# Side-chain swaps in a nanobody against a dihydroneopterin aldolase family protein

The target was a dihydroneopterin aldolase family protein from Ferroplasma sp.

Target sequence: MLDPARKYFHCTDRERAIFEAGIKLGGIFHQYIGVPVNEGNIKEISRAIEKSVSVQPFVKHVSVEINLGGQSTSFQYTSLSGEMMDVRLTVEYNGQVVRAGMHYVQDLNYPLMYLEE

Starting nanobody, numbered sequentially: QVQLVESGGGLVQAGGSLRLSCTASGRTSSIFTMAWFRQAPGKEREFLATVKWGDGSAYYMDSVKGRFTISRDKGKNTVYLQMDSLKPEDTAVYYCTAHLDPYSSELYWGQGTQVTVSS

Predicted starting complex, target first:
Amino acid sequence: MLDPARKYFHCTDRERAIFEAGIKLGGIFHQYIGVPVNEGNIKEISRAIEKSVSVQPFVKHVSVEINLGGQSTSFQYTSLSGEMMDVRLTVEYNGQVVRAGMHYVQDLNYPLMYLEE
Amino acid sequence: QVQLVESGGGLVQAGGSLRLSCTASGRTSSIFTMAWFRQAPGKEREFLATVKWGDGSAYYMDSVKGRFTISRDKGKNTVYLQMDSLKPEDTAVYYCTAHLDPYSSELYWGQGTQVTVSS
């Protein structure tokens, strides 16, 4: 696989894959947080995020779930926030596969972006 | 707290265009996004489009994509909705909203402005 930007990166292929995974997760957070959501549109919003991300370089798979909890009803909108999002992302760069995600970790009280094995 | 005042509504013929404005006051330095909604008579409130305050990037619901454009002017604390190719079905009260904190789900609402599209 050829990557014209490779000469600008002074890292291993695995380090590059991790970097790209982080960029994609950060992009999802910044691009979609603040979009009004309710029970009536969460599936459409989830699919829109997945479609937008799945066409980006090095993305092999992305799965987005939006969990409203008790914060919204079918009649009321709320703003999408990090605590509502459950993201699974798989990135491949030059044979290196990295799985990453974003998930609200209750004991940290924080929407953590993380790496998996 | 932020206060929102919409303007620019009115009567327009089908196929025409209209530009709505919404000016924010109060805690405007905290604005994270602004958005437009509408509510037609007898229908539920409908989200249309939102814009990021920082970089101006926008998201549109499919129902208005291609016909409506959301934009903002940070210097005037104002969000706009440019509505083109208007249809009688676009007749509604249009509401502006603001979202101040990416870690909070609270929305602030304006009082609305009436748009009537005649055939």
């Amino acid at each position: 696989m050829l990557d014209p930007a490779r000469k600008y990166f002074h890292c291993t292929d695995r380090e590059r894959a991790i970097f790209e995974a982080g960029i994609k997760l950060g992009g999802i957070f910044h691009q979609y947080i603040g979009v009004p959501v309710n029970e009536g549109n969460i599936k459409e919003i989830s699919r829109a995020i997945e479609k937008s991300v799945s066409v980006q370089p090095f993305v092999k798979h992305v799965s987005v779930e939006i969990n409203l909890g008790g914060q919204s009803t079918s009649f009321q909108y709320t703003s999408l926030s990090g605590e509502m999002m459950d993201v699974r992302l798989t990135v491949e760069y030059n044979g290196q596969v990295v799985r990453a995600g974003m998930h609200y970790v209750q004991d940290l009280n924080y929407p953590l972006m993380y790496l998996e094995e | 707290q932020v206060q929102l005042v919409e303007s620019g509504g009115g009567l327009v013929q089908a196929g025409g265009s209209l530009r709505l404005s919404c000016t924010a006051s109060g805690r405007t330095s905290s604005i994270f996004t602004m958005a437009w909604f509408r509510q037609a008579p007898g229908k539920e409130r409908e989200f249309l489009a939102t814009v990021k305050w920082g970089d101006g990037s926008a998201y549109y619901m499919d129902s208005v994509k291609g016909r409506f454009t959301i934009s903002r002017d940070k210097g005037k604390n104002t969000v706009y909705l440019q509505m083109d190719s208007l249809k009688p079905e676009d007749t509604a009260v249009y509401y502006c909203t603001a979202h101040l904190d990416p870690y909070s789900s609270e929305l602030y609402w304006g009082q609305g402005t009436q748009v009537t599209v005649s055939s």

All structures were modeled, and every verdict on binding is a prediction drawn from those models rather than a measurement.

## 1. Tyr59→Gly

Swapping the nanobody's Tyr59 for glycine caused a large predicted loss against the parent, the best design so far. This CDR2 tyrosine had rested on target Val35, Ile45 and Ala48, and the variant had no reliable pose. Glycine probably left that nonpolar patch uncovered.

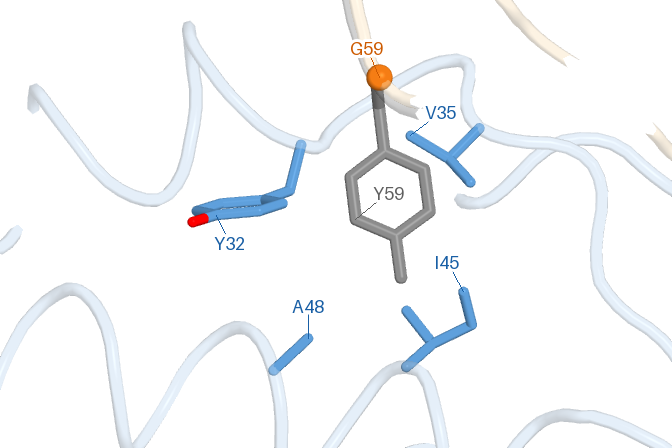
Tyr59→Gly is overlaid on the parent's pose, with the old side chain gray, the new residue orange, and target Tyr32, Val35, Ile45 and Ala48 blue. Each close-up shows one of several predicted models, with close polar atoms joined by dashes; the text follows the consensus of the predictions, so the two can differ.

## 2. Tyr59→Gly and His99→Phe

With Tyr59→Gly and His99→Phe together, predicted affinity fell steeply. In CDR3, His99 had lain against target Ser79, but the model could not place this variant with confidence. Losing the tyrosine could explain the result alone, leaving phenylalanine's effect unknown.

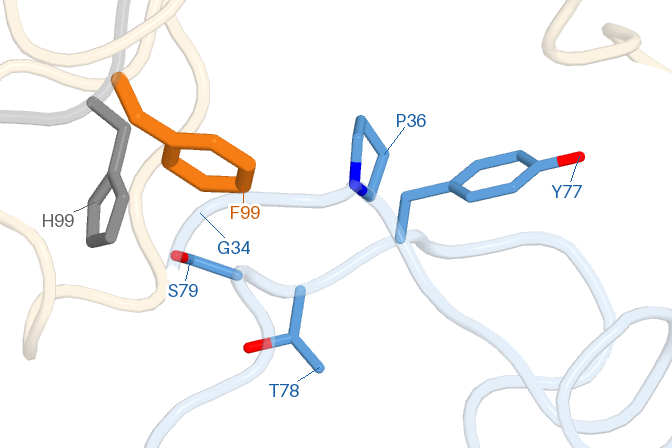
His99→Phe is shown with target Gly34, Pro36, Tyr77, Thr78 and Ser79.

## 3. Leu107→Lys

Leu107→Lys was strongly disfavored by the calculation. The CDR3 leucine had touched target Tyr77, and no dependable pose emerged with lysine. A charged side chain may have been costly to bury beside that ring.

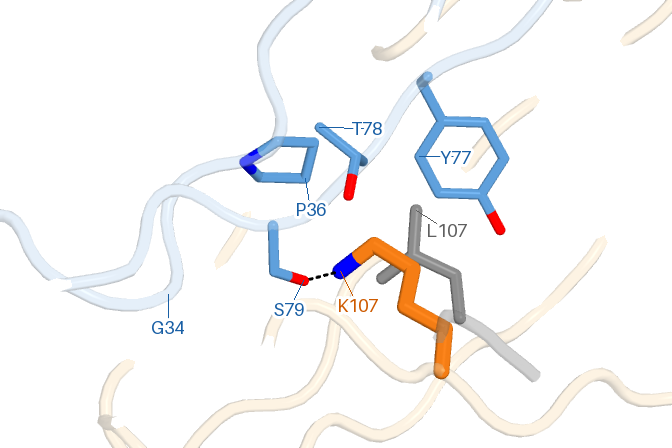
Leu107→Lys is shown with target Gly34, Pro36, Tyr77, Thr78 and Ser79.

## 4. Lys52→Asn and Leu107→Gly

The variant with Lys52→Asn and Leu107→Gly was less likely to bind, by the model. Lys52, in CDR2, had hydrogen-bonded to the backbone of target His30 and Ile33 and leaned on Gln31. Asparagine's shorter reach or glycine's inability to cover target Tyr77 could have been responsible, but the pose was too uncertain to tell.

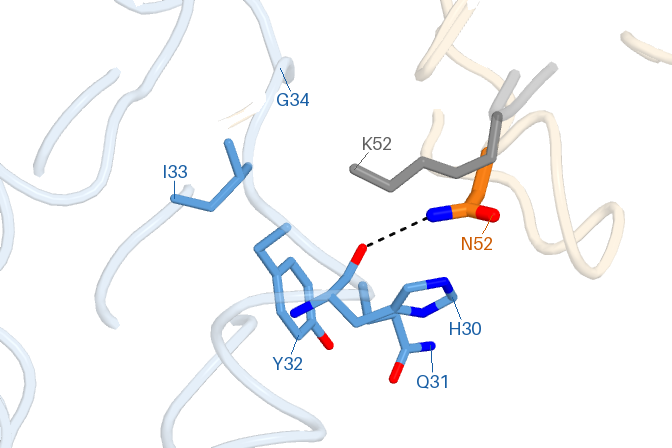
Lys52→Asn is shown with target His30, Gln31, Tyr32, Ile33 and Gly34.

## 5. Tyr59→Ala and Tyr103→Leu

Combining Tyr59→Ala with Tyr103→Leu was expected to hurt. Tyr103, in CDR3, had sat against target Phe29 and Pro111, and the variant lacked a trustworthy pose. Alanine was probably too small to replace the ring at 59, although the swaps were not separated.

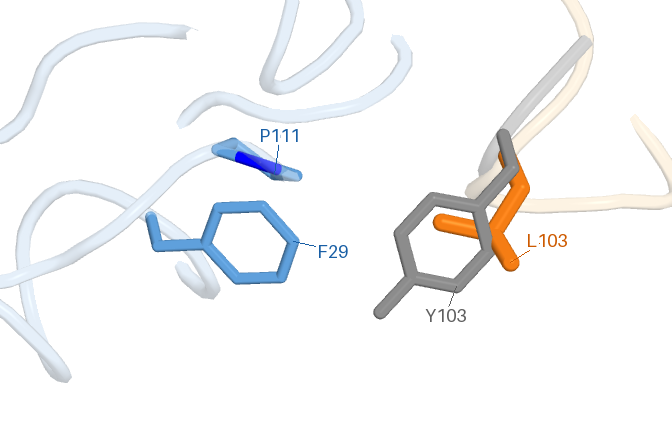
Tyr103→Leu is shown with target Phe29 and Pro111.

## 6. Tyr103→Thr

Tyr103→Thr brought a large predicted gain, and this variant became the parent. Threonine gave up target Phe29 and Pro111 and found no lasting partner, while the nanobody's Thr33 lost its hydrogen bond to the target Gly34 backbone. However, framework Met61 and Asp62 now met target Ile45 and Glu44, respectively. Removing the bulky ring may have let the nanobody settle better against that helix.

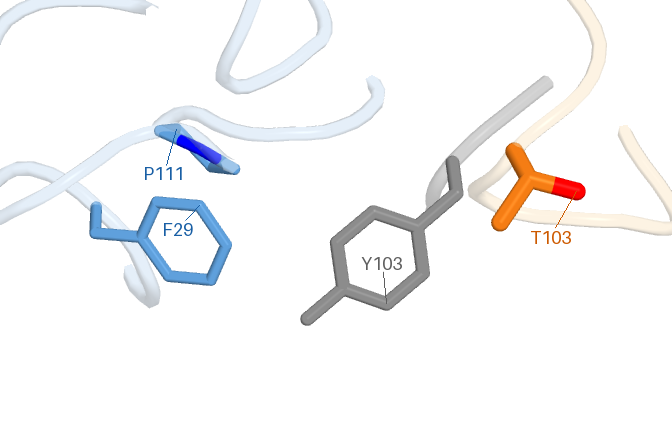
Tyr103→Thr is shown with target Phe29 and Pro111.

## 7. Phe32→Gln and His99→Lys

Predicted affinity fell with Phe32→Gln and His99→Lys. In CDR1, Phe32 had covered target Ile33 and Gly34, whereas polar glutamine held no stable contact, and neighboring Thr33 also left Gly34. Lysine still touched target Ser79 but lacked the hydrogen bond that histidine made in this parent. Either swap could have contributed.

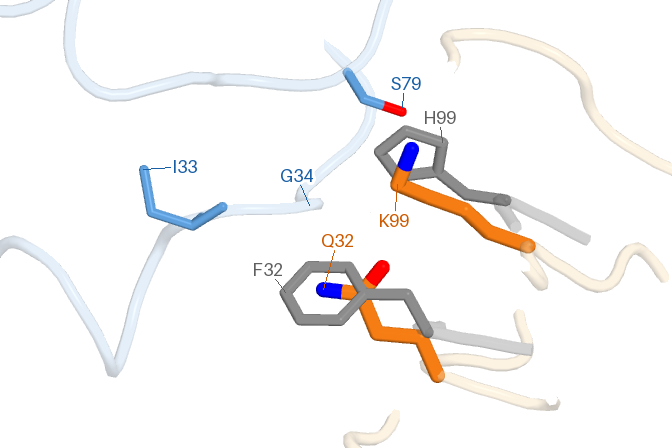
Phe32→Gln and His99→Lys are shown with target Ile33, Gly34 and Ser79.

## 8. Pro102→Ala

Pro102→Ala left predicted affinity essentially unchanged. The CDR3 proline had no persistent target contact, and alanine only grazed target Ile33. The nanobody's Thr33 regained its hydrogen bond to the target Gly34 backbone without evident benefit, and the parent was retained.

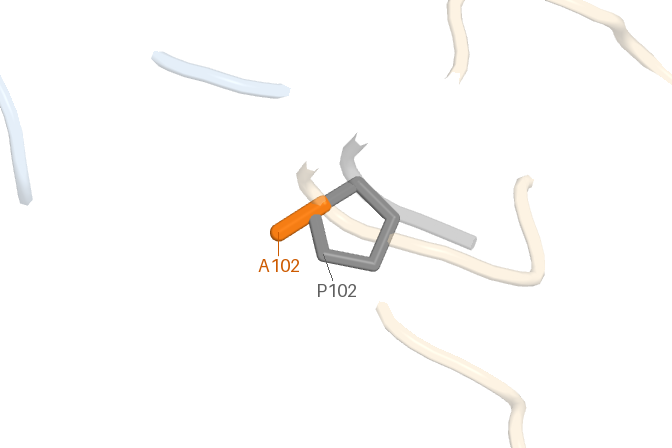
Pro102→Ala is shown with no target residue near enough to draw.

## 9. Phe32→Val

Phe32→Val was disfavored by the calculation. Valine kept the contact with target Ile33 but no longer reached Gly34. Nonpolar character alone seemed insufficient here, perhaps because a small branched side chain offered less surface than a ring.

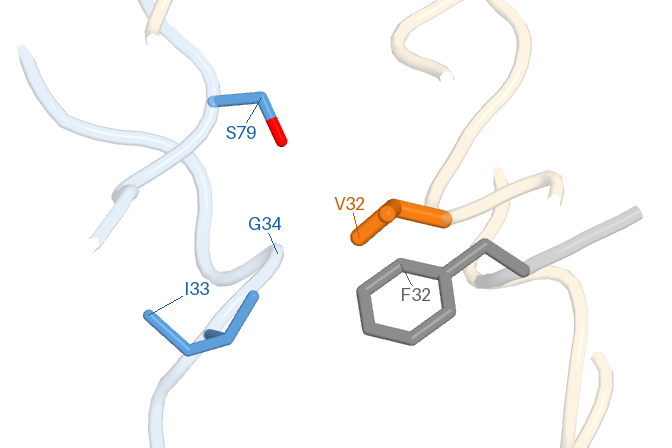
Phe32→Val is shown with target Ile33, Gly34 and Ser79.

## 10. Phe32→Leu and Tyr59→Thr

Phe32→Leu with Tyr59→Thr made binding much less likely, by the model, and no convincing pose remained. The pair removed the ring over target Ile33 and Gly34 and the ring that, in this parent, spanned target Tyr32, Val35, Ile45 and Ala48. Both replacements may have been too small.

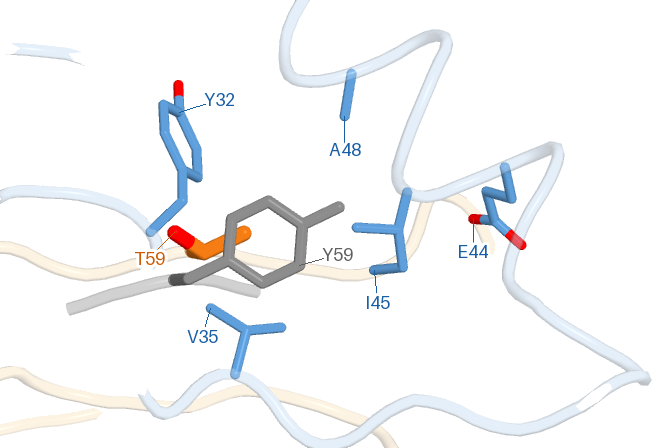
Tyr59→Thr is shown with target Tyr32, Val35, Glu44, Ile45 and Ala48.

## 11. Thr33→Leu and His99→Ser

The calculation was indifferent to Thr33→Leu with His99→Ser, and neither was kept. Leucine lay on target Gly34 as threonine had, while serine lost the hydrogen bond to target Ser79 and only brushed it and Gly34. The nanobody's Phe32 also slipped off Gly34, and its Thr50 off target Val35 and Pro36. The contacts did not explain why these losses cost so little.

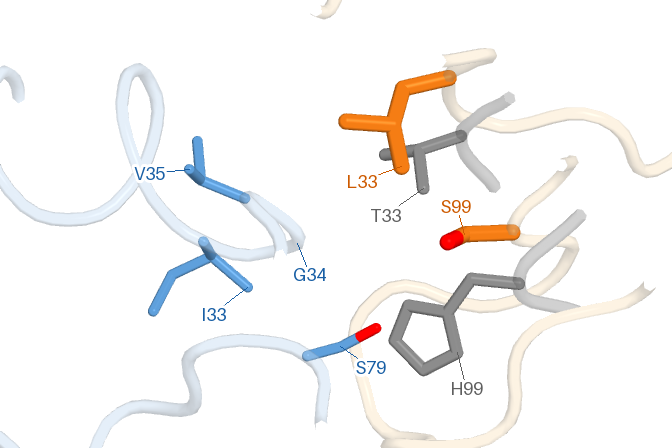
Thr33→Leu and His99→Ser are shown with target Ile33, Gly34, Val35 and Ser79.

## 12. Pro102→Tyr

Pro102→Tyr gave neither a predicted gain nor a loss, so the parent stood. Tyrosine reached target Ile33, which proline had not. Its similar result to alanine suggested a peripheral position where extra contact mattered little.

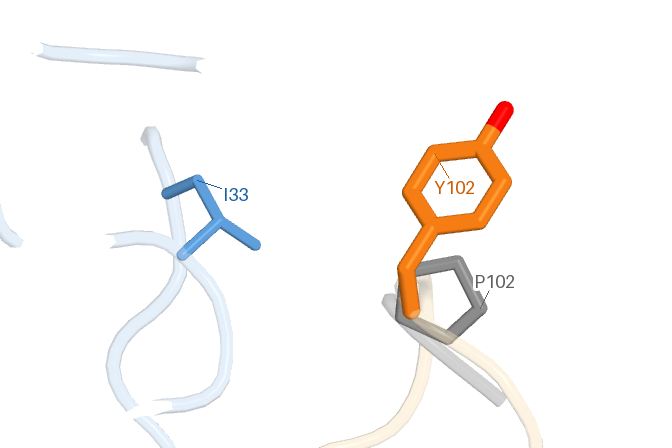
Pro102→Tyr is shown with target Ile33.

## 13. Tyr59→Gly and Pro102→Ser

Pairing Tyr59→Gly with Pro102→Ser produced a large predicted loss and no credible pose. Position 102 had tolerated other swaps, so the likelier cause was stripping the tyrosine from target Tyr32, Val35, Ile45 and Ala48.

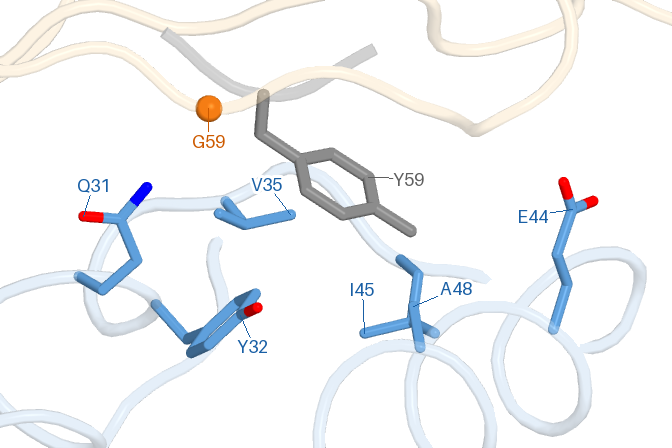
Tyr59→Gly is shown with target Gln31, Tyr32, Val35, Glu44, Ile45 and Ala48.

## 14. Thr50→Val and His99→Gln

Predicted affinity rose with Thr50→Val and His99→Gln, and both were carried forward. In CDR2, valine kept threonine's contacts with target Val35 and Pro36, trading a hydroxyl for a methyl that plausibly suited them better. Glutamine preserved the hydrogen bond to target Ser79 without histidine's packing. The nanobody's Lys52 gained a hydrogen bond to the target Gln31 backbone, while its Phe32 left target Gly34. Neither swap could be credited alone.

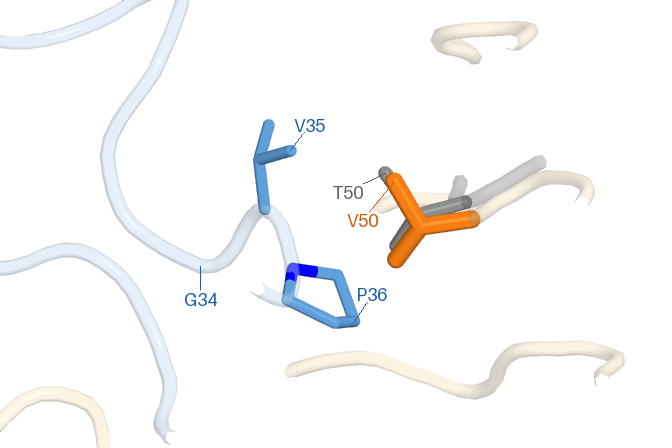
Thr50→Val is shown with target Gly34, Val35 and Pro36.

## 15. Val50→Met and Lys52→Met

Val50→Met with Lys52→Met was expected to hurt badly. Met50 added target Gly34 to valine's contacts, but Met52 scarcely reached target Ile33 and, lacking an amino group, lost lysine's hydrogen bonds to the backbone of target His30, Gln31 and Ile33. The nanobody's Thr33 and Phe47 also came away from target Gly34 and Val35, respectively. The missing bonds were a likely cause, though crowding at 50 remained possible.

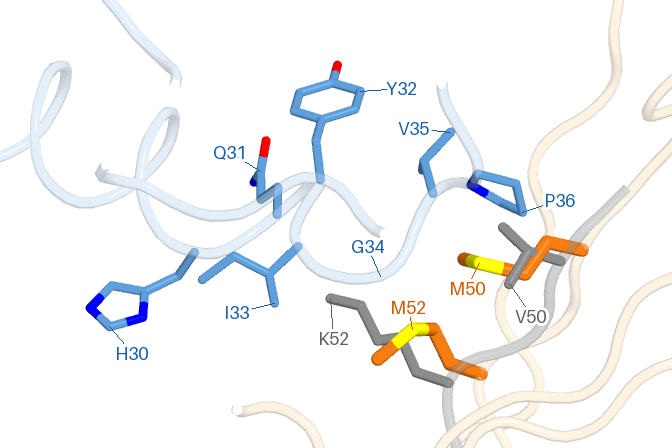
Val50→Met and Lys52→Met are shown with target His30, Gln31, Tyr32, Ile33, Gly34, Val35 and Pro36.

## 16. Ser105→Gly and Leu107→Phe

The calculation favored Ser105→Gly with Leu107→Phe, making this variant the parent. In CDR3, glycine surrendered serine's hydrogen bond to target Thr78 and kept only glancing contacts. Leucine had by then only skimmed target Tyr77 and Ser79, whereas phenylalanine lay against Pro36, Tyr77, Thr78 and Ser79. The broad ring probably filled this site better, though glycine may also have helped.

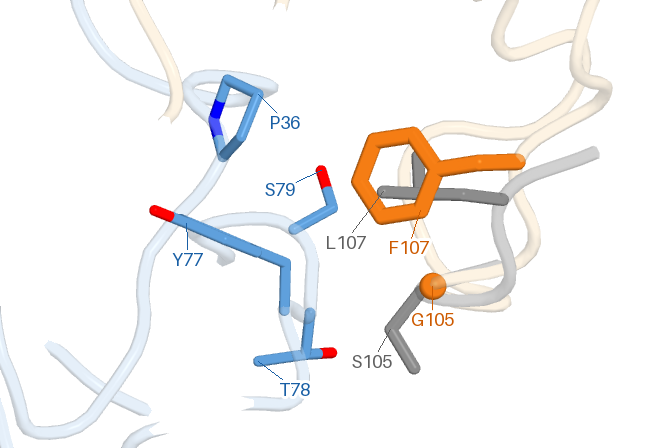
Ser105→Gly and Leu107→Phe are shown with target Pro36, Tyr77, Thr78 and Ser79.

## 17. Gly54→Asp and Ala58→Pro

Predicted affinity held steady with Gly54→Asp and Ala58→Pro, which were not retained. Neither CDR2 position engaged the target consistently before or after, which probably explained the tolerance for added charge and rigidity.

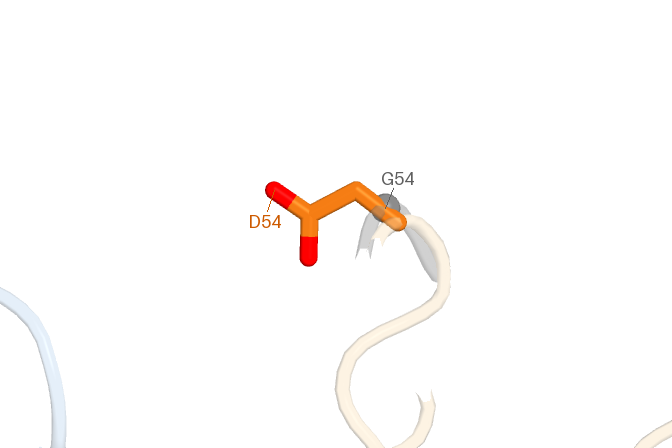
Gly54→Asp is shown with no target residue within drawing range.

## 18. Val50→Leu and Phe107→Ile

Val50→Leu with Phe107→Ile sent predicted affinity sharply down. Leucine kept target Val35 but lost Pro36, and isoleucine retained only target Tyr77 from the ring's broad footprint. Both positions thus withdrew from Pro36, suggesting that shape mattered as well as hydrophobicity.

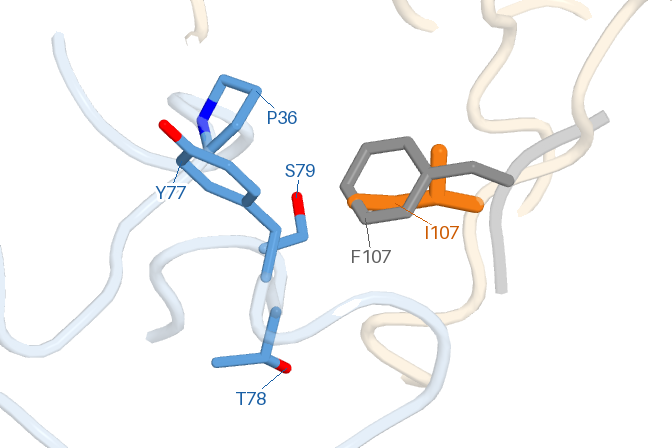
Phe107→Ile is shown with target Pro36, Tyr77, Thr78 and Ser79.

## 19. Phe32→Trp and Val50→Leu

Phe32→Trp with Val50→Leu was about as likely to bind as the parent, by the model, and was not adopted. Tryptophan covered target Gly34 as well as Ile33, while leucine held target Pro36 but lost Val35. This pointed to Phe107→Ile as the main liability in variant 18, unless tryptophan was offsetting a cost of leucine.

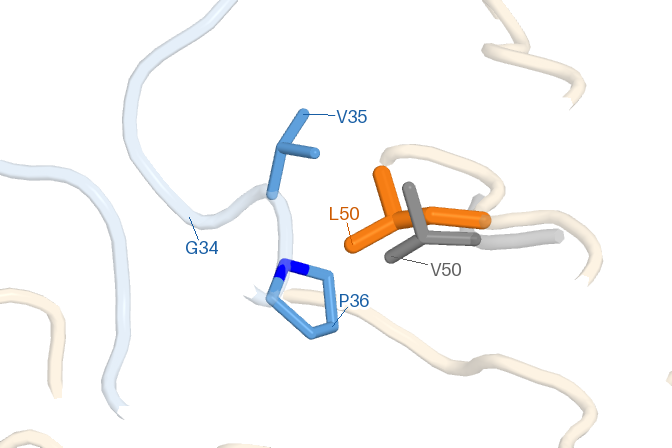
Val50→Leu is shown with target Gly34, Val35 and Pro36.

## What the predictions favored

The best design was variant 16, with far higher predicted affinity than the start and a confidently modeled interface. It carried Thr50→Val, His99→Gln, Tyr103→Thr, Ser105→Gly and Leu107→Phe.

Final nanobody: QVQLVESGGGLVQAGGSLRLSCTASGRTSSIFTMAWFRQAPGKEREFLAVVKWGDGSAYYMDSVKGRFTISRDKGKNTVYLQMDSLKPEDTAVYYCTAQLDPTSGEFYWGQGTQVTVSS

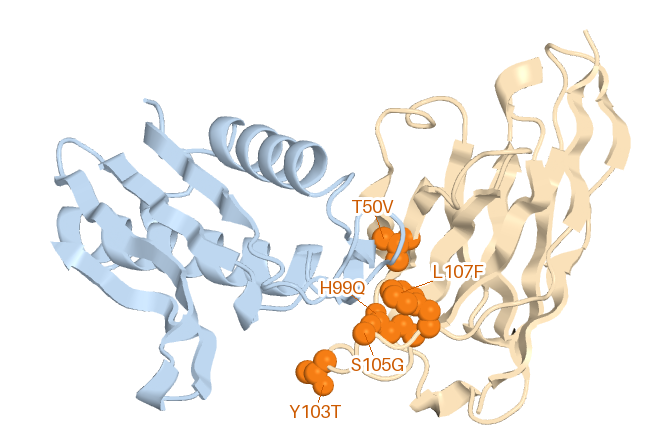
The final complex is shown with the target pale blue, the nanobody pale orange, and side chains differing from the start as orange spheres.

The predictions favored aromatic rings at three nanobody positions: Tyr59 over target Tyr32, Val35, Ile45 and Ala48; Phe107 over target Pro36 and Tyr77 to Ser79; and Phe32, or possibly tryptophan, over target Ile33. The best design also had a compact, nonpolar Val50 on target Val35 and Pro36, the long donor Lys52 reaching the target backbone, and a neutral, polar Gln99 bonded to target Ser79. Framework Phe37, Glu44, Phe47, Met61 and Asp62 completed the interface but were never varied.

At nanobody position 103, threonine was strongly preferred to tyrosine despite making less contact, while positions 54, 58 and 102 appeared permissive. The calculations argued against shrinking the rings at 32, 59 and 107, placing lysine at 107 and, less directly, giving up Lys52.